# Shaping a nanobody against a zebrafish Ig-like domain

The target is the Ig-like domain of leucine-rich repeat and fibronectin type III domain-containing protein 1-like protein, from Danio rerio.

Target sequence: PPVITRKSPKTFAMEGQPTSLKCKANGDPDPDVHWISPEGRLIANTSRTLSFSNGSLEINITSLKDTGIFTCIASNAAGESTGTVELVVS

Starting nanobody (VHH) sequence: EVQLQASGGGLVQAGGSLRLSCAASRSLFSSIYMGWYRQAPGKQRELVASIIGRHITFYPDSVKGRFAISRDNAENTVYLQMNSLKPEDTAVYYCNTVYVRGGEFWGQGTQVTVSS

Folding the sequences together gives this model.
Amino acid sequence: PPVITRKSPKTFAMEGQPTSLKCKANGDPDPDVHWISPEGRLIANTSRTLSFSNGSLEINITSLKDTGIFTCIASNAAGESTGTVELVVS
Amino acid sequence: EVQLQASGGGLVQAGGSLRLSCAASRSLFSSIYMGWYRQAPGKQRELVASIIGRHITFYPDSVKGRFAISRDNAENTVYLQMNSLKPEDTAVYYCNTVYVRGGEFWGQGTQVTVSS
Repeated sequence: PPVITRKSPKTFAMEGQPTSLKCKANGDPDPDVHWISPEGRLIANTSRTLSFSNGSLEINITSLKDTGIFTCIASNAAGESTGTVELVVS
Repeated sequence: EVQLQASGGGLVQAGGSLRLSCAASRSLFSSIYMGWYRQAPGKQRELVASIIGRHITFYPDSVKGRFAISRDNAENTVYLQMNSLKPEDTAVYYCNTVYVRGGEFWGQGTQVTVSS
């Protein structure tokens, strides 16, 4: 199963600025990483948010309502692993 | 393309229970996300339950402790158990799923009506 090897610490961001959250995982096969919003929704790629399979979540224009605990899930055929990353927007 | 069929809605008195089913036309083995949403007239669609991977679940405070999401990979079905129903739970309920290497798919809604 995947093992999360590195993830962003508690992250502070300014409203209106870009922010990046990271969640790196290792595994065989190479895992895919997906992100879950603080509300429990899977984060889809949009013009504002981009979730990369390498574990980056990029928020191009950060909103105050993005404040919360994001969950990353690393998965492959052998299983899955999760981690949390807190984002505080001011 | 994946087809999702939501069923199990109906009329129930306040305090009652219903179990919704969301049957998928493709194996759910590789699904990483399944969610139940609801939309009442005049309101925006809201998430009421999600399950990530095999066992990680999220619920909003309005339904926490009353609703439970589960998946049955052998039946290719996602369930929503709704207990202690209230009139404010009245809505059309929708399910969705996301696959590891596929897109997001939505089912047609099933109506839940809770009378006082």

The site has two parts. The target's strands present a hydrophobic patch, Ile36 and Ile73, bordered by His34, Thr71, Glu80 and Thr82. A target loop, Glu39 to Asn45, offers the backbone of Gly40, the positive charge of Arg41 and the nonpolar side chain of Leu42.

Numbering is sequential along each chain, with no antibody scheme, and residues belong to the binder unless marked as the target's. All structures and binding changes here are computed by a model, not measured. Each round alters the working design, the best one so far.

## Round 1: Gly53Asn + Arg54Ser

The Gly53Asn + Arg54Ser variant's predicted affinity is maintained. In CDR2, Asn53 only grazes the target, as glycine does, and Ser54 loses the backbone hydrogen bond to target Glu80. Ile56 also leaves target Thr82, but Tyr33 and Glu104 gain contacts with target Leu42, which may compensate. Neither change is kept.

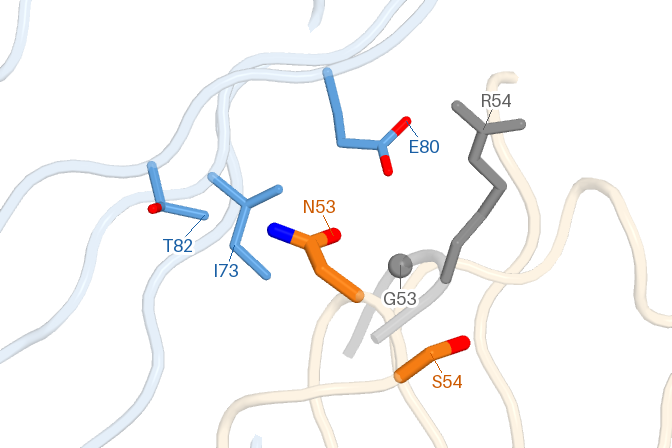
Gly53Asn + Arg54Ser near target Ile73, Glu80 and Thr82, with old side chains gray, new ones orange and target residues blue. In every panel, a dashed line is a polar contact in that particular model; the text follows the consensus of the predictions, so the two can differ.

## Round 2: Tyr33Phe

Tyr33Phe appears inconsequential for predicted binding. This CDR1 tyrosine lies against target Arg41 and Leu42 and hydrogen-bonds to the backbone of target Gly40. Phenylalanine, lacking the hydroxyl, loses the bond but preserves the packing, which suggests that the ring matters more. The working design keeps tyrosine.

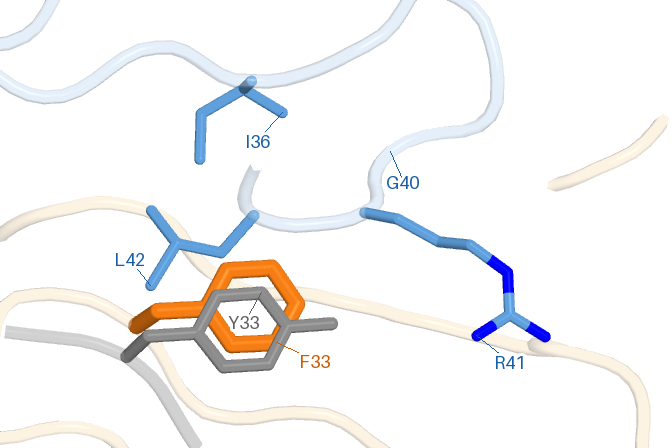
Tyr33Phe beside target Ile36, Gly40, Arg41 and Leu42.

## Round 3: Tyr33Glu + Arg54Glu

Under Tyr33Glu + Arg54Glu, interaction with the target is expected to be strongly disfavoured. One change removes the ring resting on the target loop, and the other puts an acid near target Glu80. No reliable pose emerges, and this round alone cannot apportion the loss. Both changes are dropped.

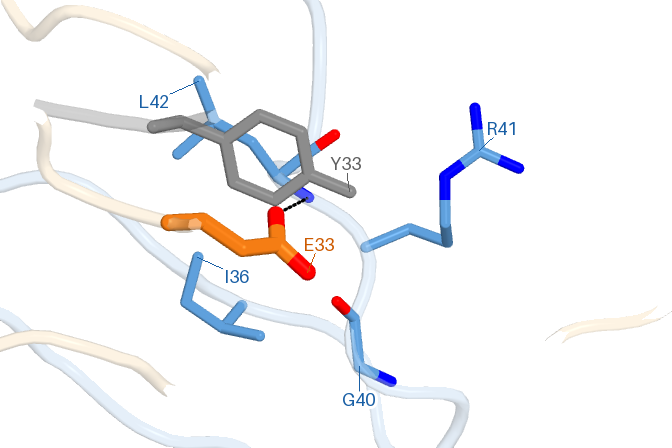
The Tyr33Glu change of the pair, with target Gly40, Arg41 and Leu42.

## Round 4: Tyr33Glu

The Tyr33Glu variant's predicted affinity falls sharply, so this change suffices for a large loss. Glutamate might seem a natural partner for target Arg41, yet the binder cannot be placed with confidence. A carboxylate is costly to strip of water and probably cannot replace the ring's broad packing surface. Tyr33 stays.

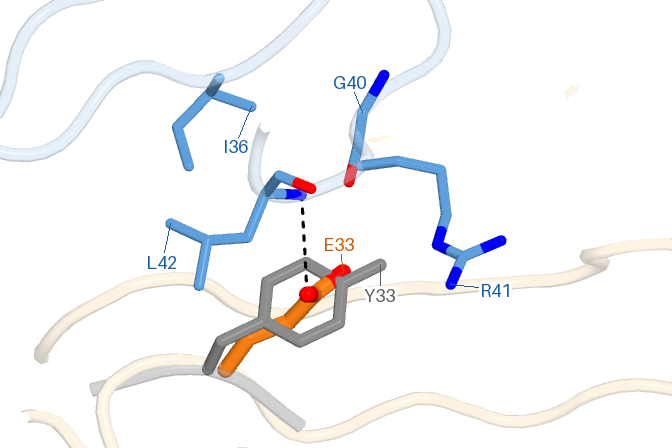
Tyr33Glu alone, with target Ile36, Gly40, Arg41 and Leu42.

## Round 5: Leu28Ile

Leu28Ile appears beneficial to modelled binding. Neither side chain makes lasting contact with the target from this CDR1 position, but the pose shifts. Ile32 now reaches target Leu42, Ile56 meets target Ile73, and Phe58 meets target Thr71, while Arg101 loses its salt bridge to target Asp32.

The effect seems indirect: isoleucine branches closer to the backbone and may alter how CDR1 sits. Leu28Ile enters the working design.

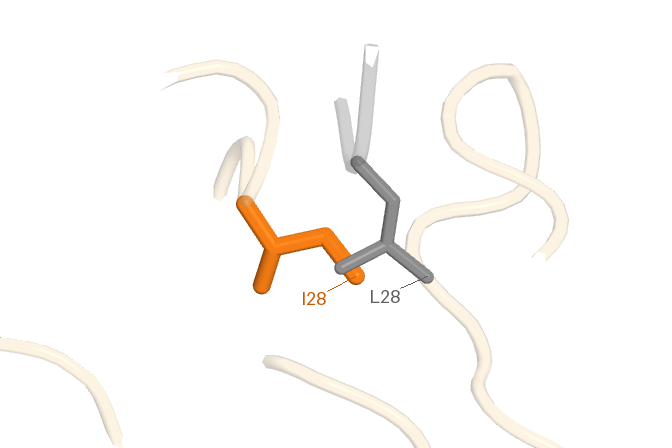
Leu28Ile, with no target residue near enough to draw.

## Round 6: Ile52Leu

Under Ile52Leu, the computed interaction is essentially unaffected. Either isomer covers target Ile36 and Ile73 from CDR2. Tyr33 gains contact with target Ile36 while Ile56 loses target Ile73, plausibly an even exchange of nonpolar packing. The change is not carried forward.

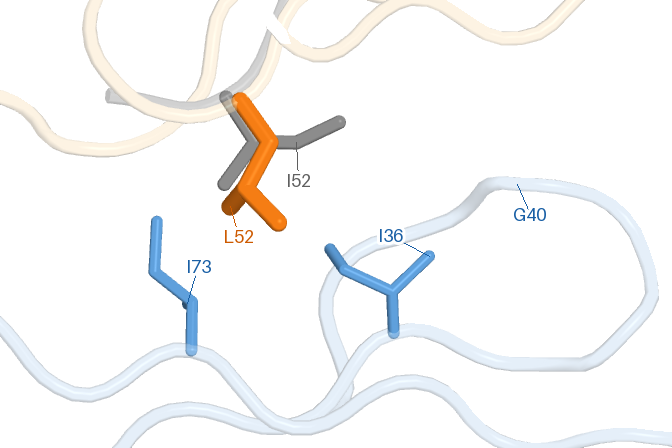
Ile52Leu with target Ile36, Gly40 and Ile73.

## Round 7: Ser50Thr + Phe58Ser

The Ser50Thr + Phe58Ser variant's predicted affinity decreases greatly. In the working design, Ser50 hydrogen-bonds to the backbone of target Gly40, and Phe58, also in CDR2, spans target Ile36, Gly40 and Thr71. The variant has no trustworthy pose. Losing the ring could leave a gap, though threonine's added methyl may also contribute. Both changes are discarded.

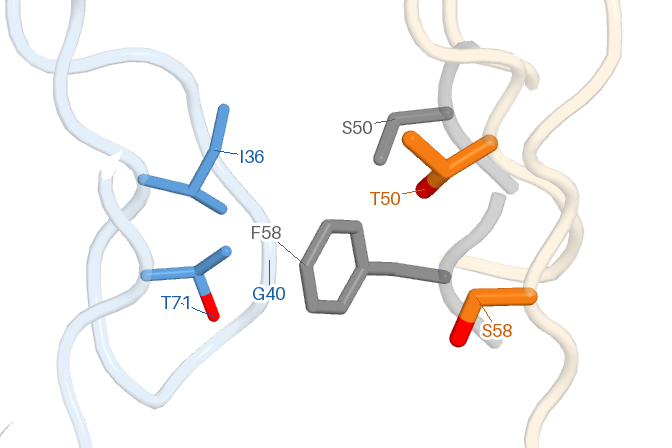
Ser50Thr + Phe58Ser with target Ile36, Gly40 and Thr71.

## Round 8: Tyr33Lys

Tyr33Lys appears highly detrimental to predicted binding. Tyrosine rests on target Arg41 and Leu42, whereas lysine leaves the binder's placement uncertain. Repulsion from that arginine is possible, but both charges fare badly here while phenylalanine is tolerated, so loss of the ring is the simpler inference. Tyr33 remains.

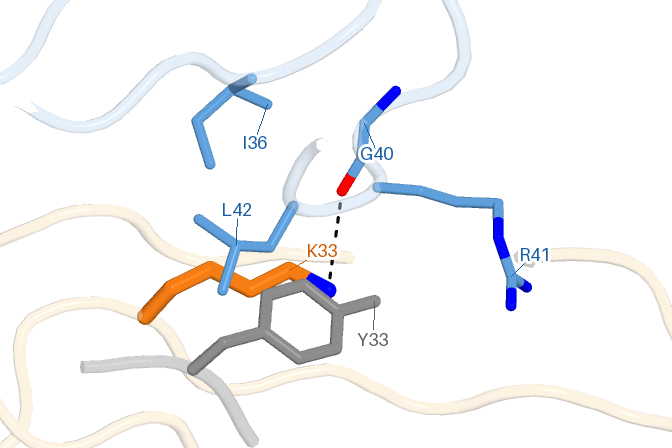
Tyr33Lys beside target Gly40, Arg41 and Leu42.

## Round 9: Ile52Val + Arg101Ser

Under Ile52Val + Arg101Ser, interaction is predicted to be favoured. Valine, one carbon smaller, still covers target Ile36 and Ile73. In CDR3, Arg101 only brushes target Asn45 and Ser51, and serine retains a slight touch on the former. Neighbouring Val100 gains packing against target His34.

Smaller side chains may let the loops settle more comfortably, but neither change can be credited alone. Both join the working design.

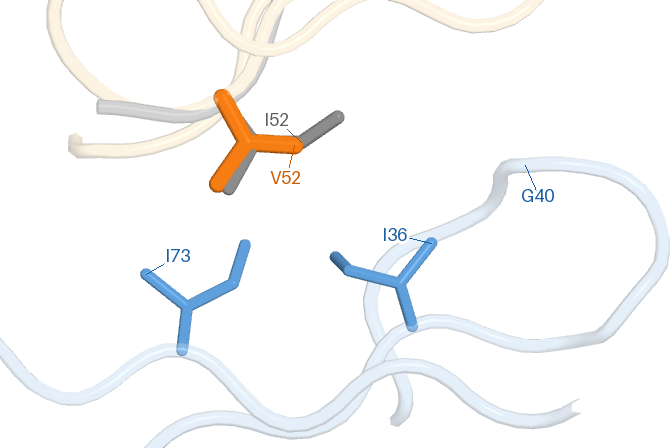
The Ile52Val change with target Ile36, Gly40 and Ile73.

## Round 10: Ser50Thr + Ile56Phe

The Ser50Thr + Ile56Phe variant's computed affinity decreases. Thr50 preserves the bond to target Gly40. Ile56 contacts target Ile73 and Thr82, whereas Phe56 covers target Ile36, Thr71 and Ile73. Phe58 gives up target Ile36 and Thr71 for target Glu39, and Tyr33 loses its hydrogen bond.

The new ring may crowd Phe58 out of place, a cost that a new backbone bond from His55 to target Glu80 apparently does not repay. Threonine's share is unresolved, and neither change is kept.

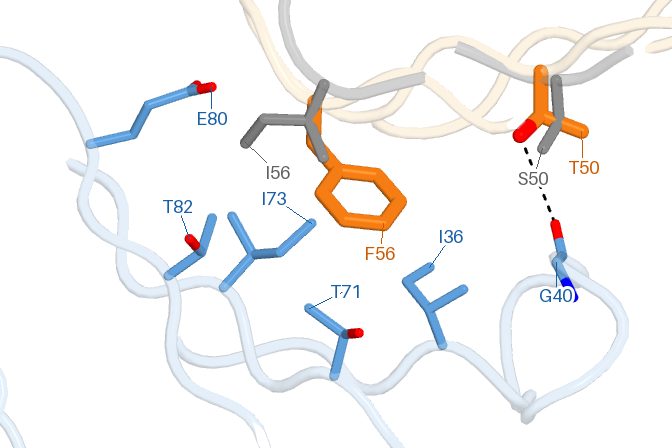
Ser50Thr + Ile56Phe with target Ile36, Gly40, Thr71, Ile73, Glu80 and Thr82.

## Round 11: Tyr99Phe

Tyr99Phe appears to make little difference to modelled binding. Either ring at this CDR3 position merely skims target Leu42 and Ala44, so the hydroxyl probably has little to do at the interface. The working design is unchanged.

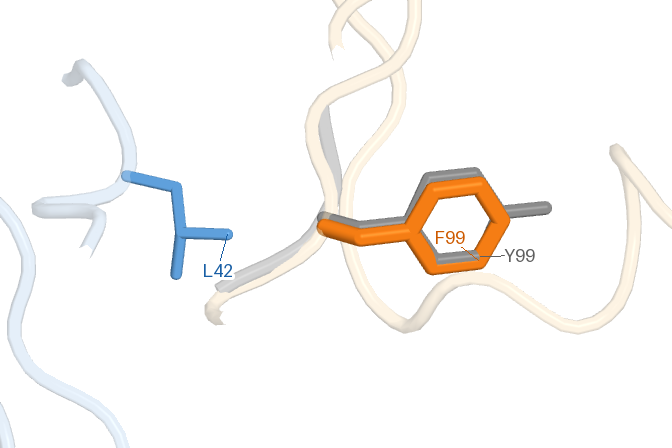
Tyr99Phe near target Leu42.

## Round 12: Arg54Glu

Under Arg54Glu, interaction is expected to be heavily disfavoured. The backbone hydrogen bond to target Glu80 gives way to a glancing contact. Over in CDR3, Val100 loses both its packing on target His34 and its backbone bond with target Asn45.

Serine is tolerated here in round 1, alongside Gly53Asn, so the likelier problem is the added negative charge near target Glu80 rather than the missing arginine. Arg54 stays.

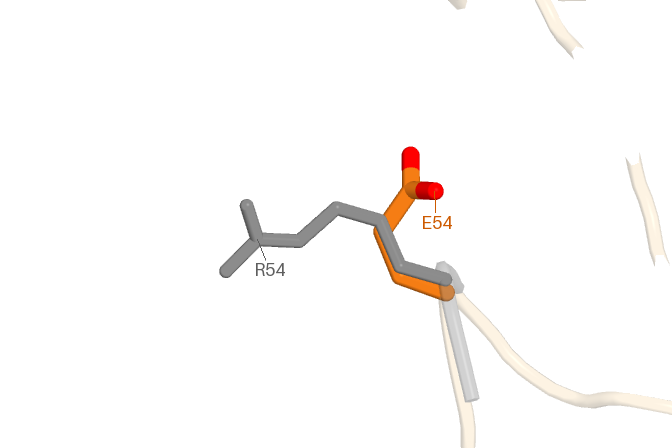
Arg54Glu, with the old binder laid onto the new pose and no target residue close enough to draw.

## Round 13: Glu104Tyr

The Glu104Tyr variant's predicted affinity drops. Glu104 in CDR3 forms a salt bridge with target Arg41, while the neutral tyrosine finds no stable partner. The binder repositions: Ile32 trades target Leu42 for target Ile73 and Glu80, and Tyr33 gains target Ile36, but Arg54 loses its backbone bond and Ile56 leaves target Ile73. The charge pair may help hold the binder's orientation, and Glu104 is retained.

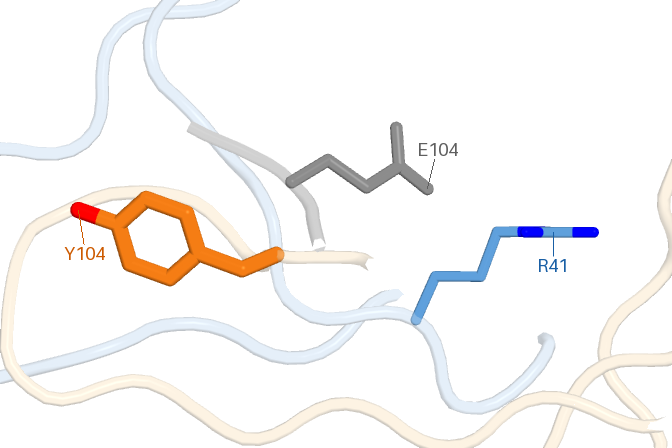
Glu104Tyr beside target Arg41.

## Round 14: Phe58Glu

Phe58Glu appears severely detrimental to computed binding. An acid replaces the ring lying over target Ile36, Gly40 and Thr71, and no dependable pose results. Together with round 7, this suggests a need for a large nonpolar side chain here. Nearby target Glu39 could add repulsion. Phe58 stays.

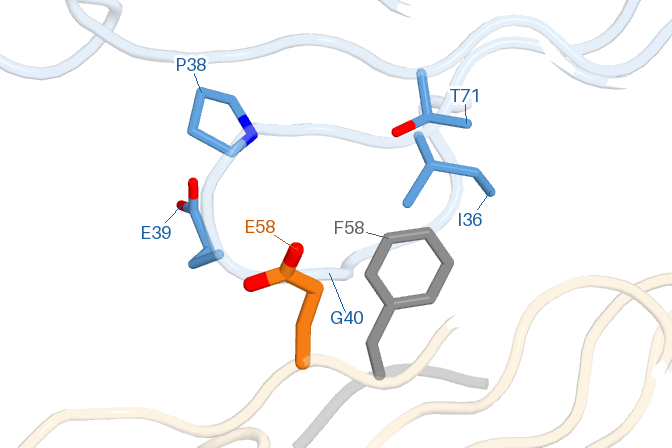
Phe58Glu with target Ile36, Pro38, Glu39, Gly40 and Thr71.

## Round 15: Gly53Leu + Gly102Arg

Under Gly53Leu + Gly102Arg, the modelled interaction is favoured. Leu53 packs against target Glu80, which glycine hardly reaches. In CDR3, Gly102 brushes target Ala44 and Asn45, while Arg102 has no persistent contact. Arg54's backbone bond disappears, as does the packing of Ile56 on target Thr82 and of Val100 on target His34.

Leucine's new packing may help, and replacing glycines may stiffen both loops, but the contacts do not fully explain the gain or separate the changes. Both are carried forward.

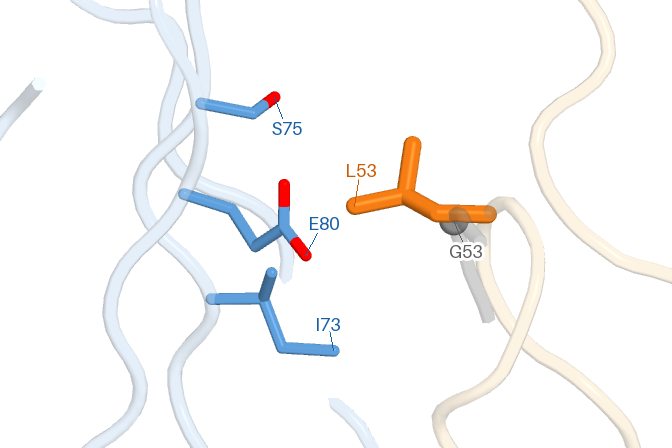
The Gly53Leu change with target Ile73, Ser75 and Glu80.

## Round 16: Tyr33Val + Ser50Asp

The Tyr33Val + Ser50Asp variant's predicted affinity falls steeply. Both original residues hydrogen-bond to the backbone of target Gly40, and without them the model finds no convincing pose. Valine is probably too short to stand in for the ring, and aspartate may bury a charge against the target loop. Either could be responsible, and neither is kept.

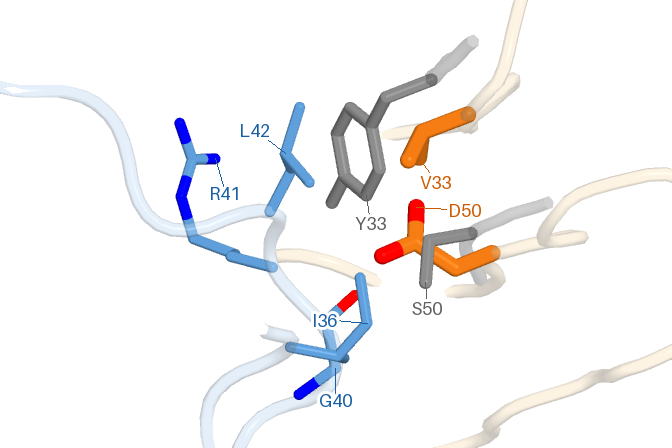
Tyr33Val + Ser50Asp with target Ile36, Gly40, Arg41 and Leu42.

## The resulting design

The best design carries Leu28Ile + Ile52Val + Gly53Leu + Arg101Ser + Gly102Arg. It is predicted to bind far better than the starting nanobody, with moderate confidence in the modelled interface.

Final sequence: EVQLQASGGGLVQAGGSLRLSCAASRSIFSSIYMGWYRQAPGKQRELVASIVLRHITFYPDSVKGRFAISRDNAENTVYLQMNSLKPEDTAVYYCNTVYVSRGEFWGQGTQVTVSS

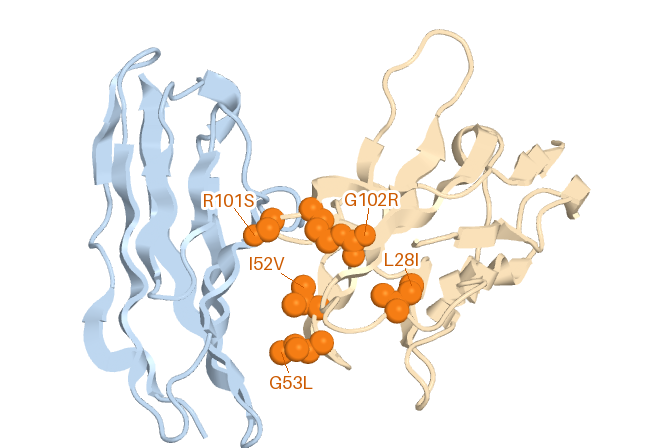
The whole final complex, with the target pale blue, the binder pale orange and side chains that differ from the start as orange spheres.

## What this target wants from a binder

Along the target loop, the predictions favour an aromatic ring at binder position 33 against target Arg41 and Leu42, and an acid at 104 to pair with that arginine. Small, polar Ser50 bonds to target Gly40, although its role is never tested alone. Framework Tyr37 and Leu47, with Val98 and Val100 in CDR3, complete the contacts with this loop.

Over target Ile36 and Ile73, they favour nonpolar packing: an aliphatic residue at 52, phenylalanine at 58, and probably isoleucine over a bulkier ring at 56. Beside target Glu80, leucine fits at 53 and His55 supplies a hydrogen bond. Isoleucine at 28 seems to help from outside the interface.

The predictions argue against a charge at 33, an acid at 54 or 58, and giving up the salt bridge at 104.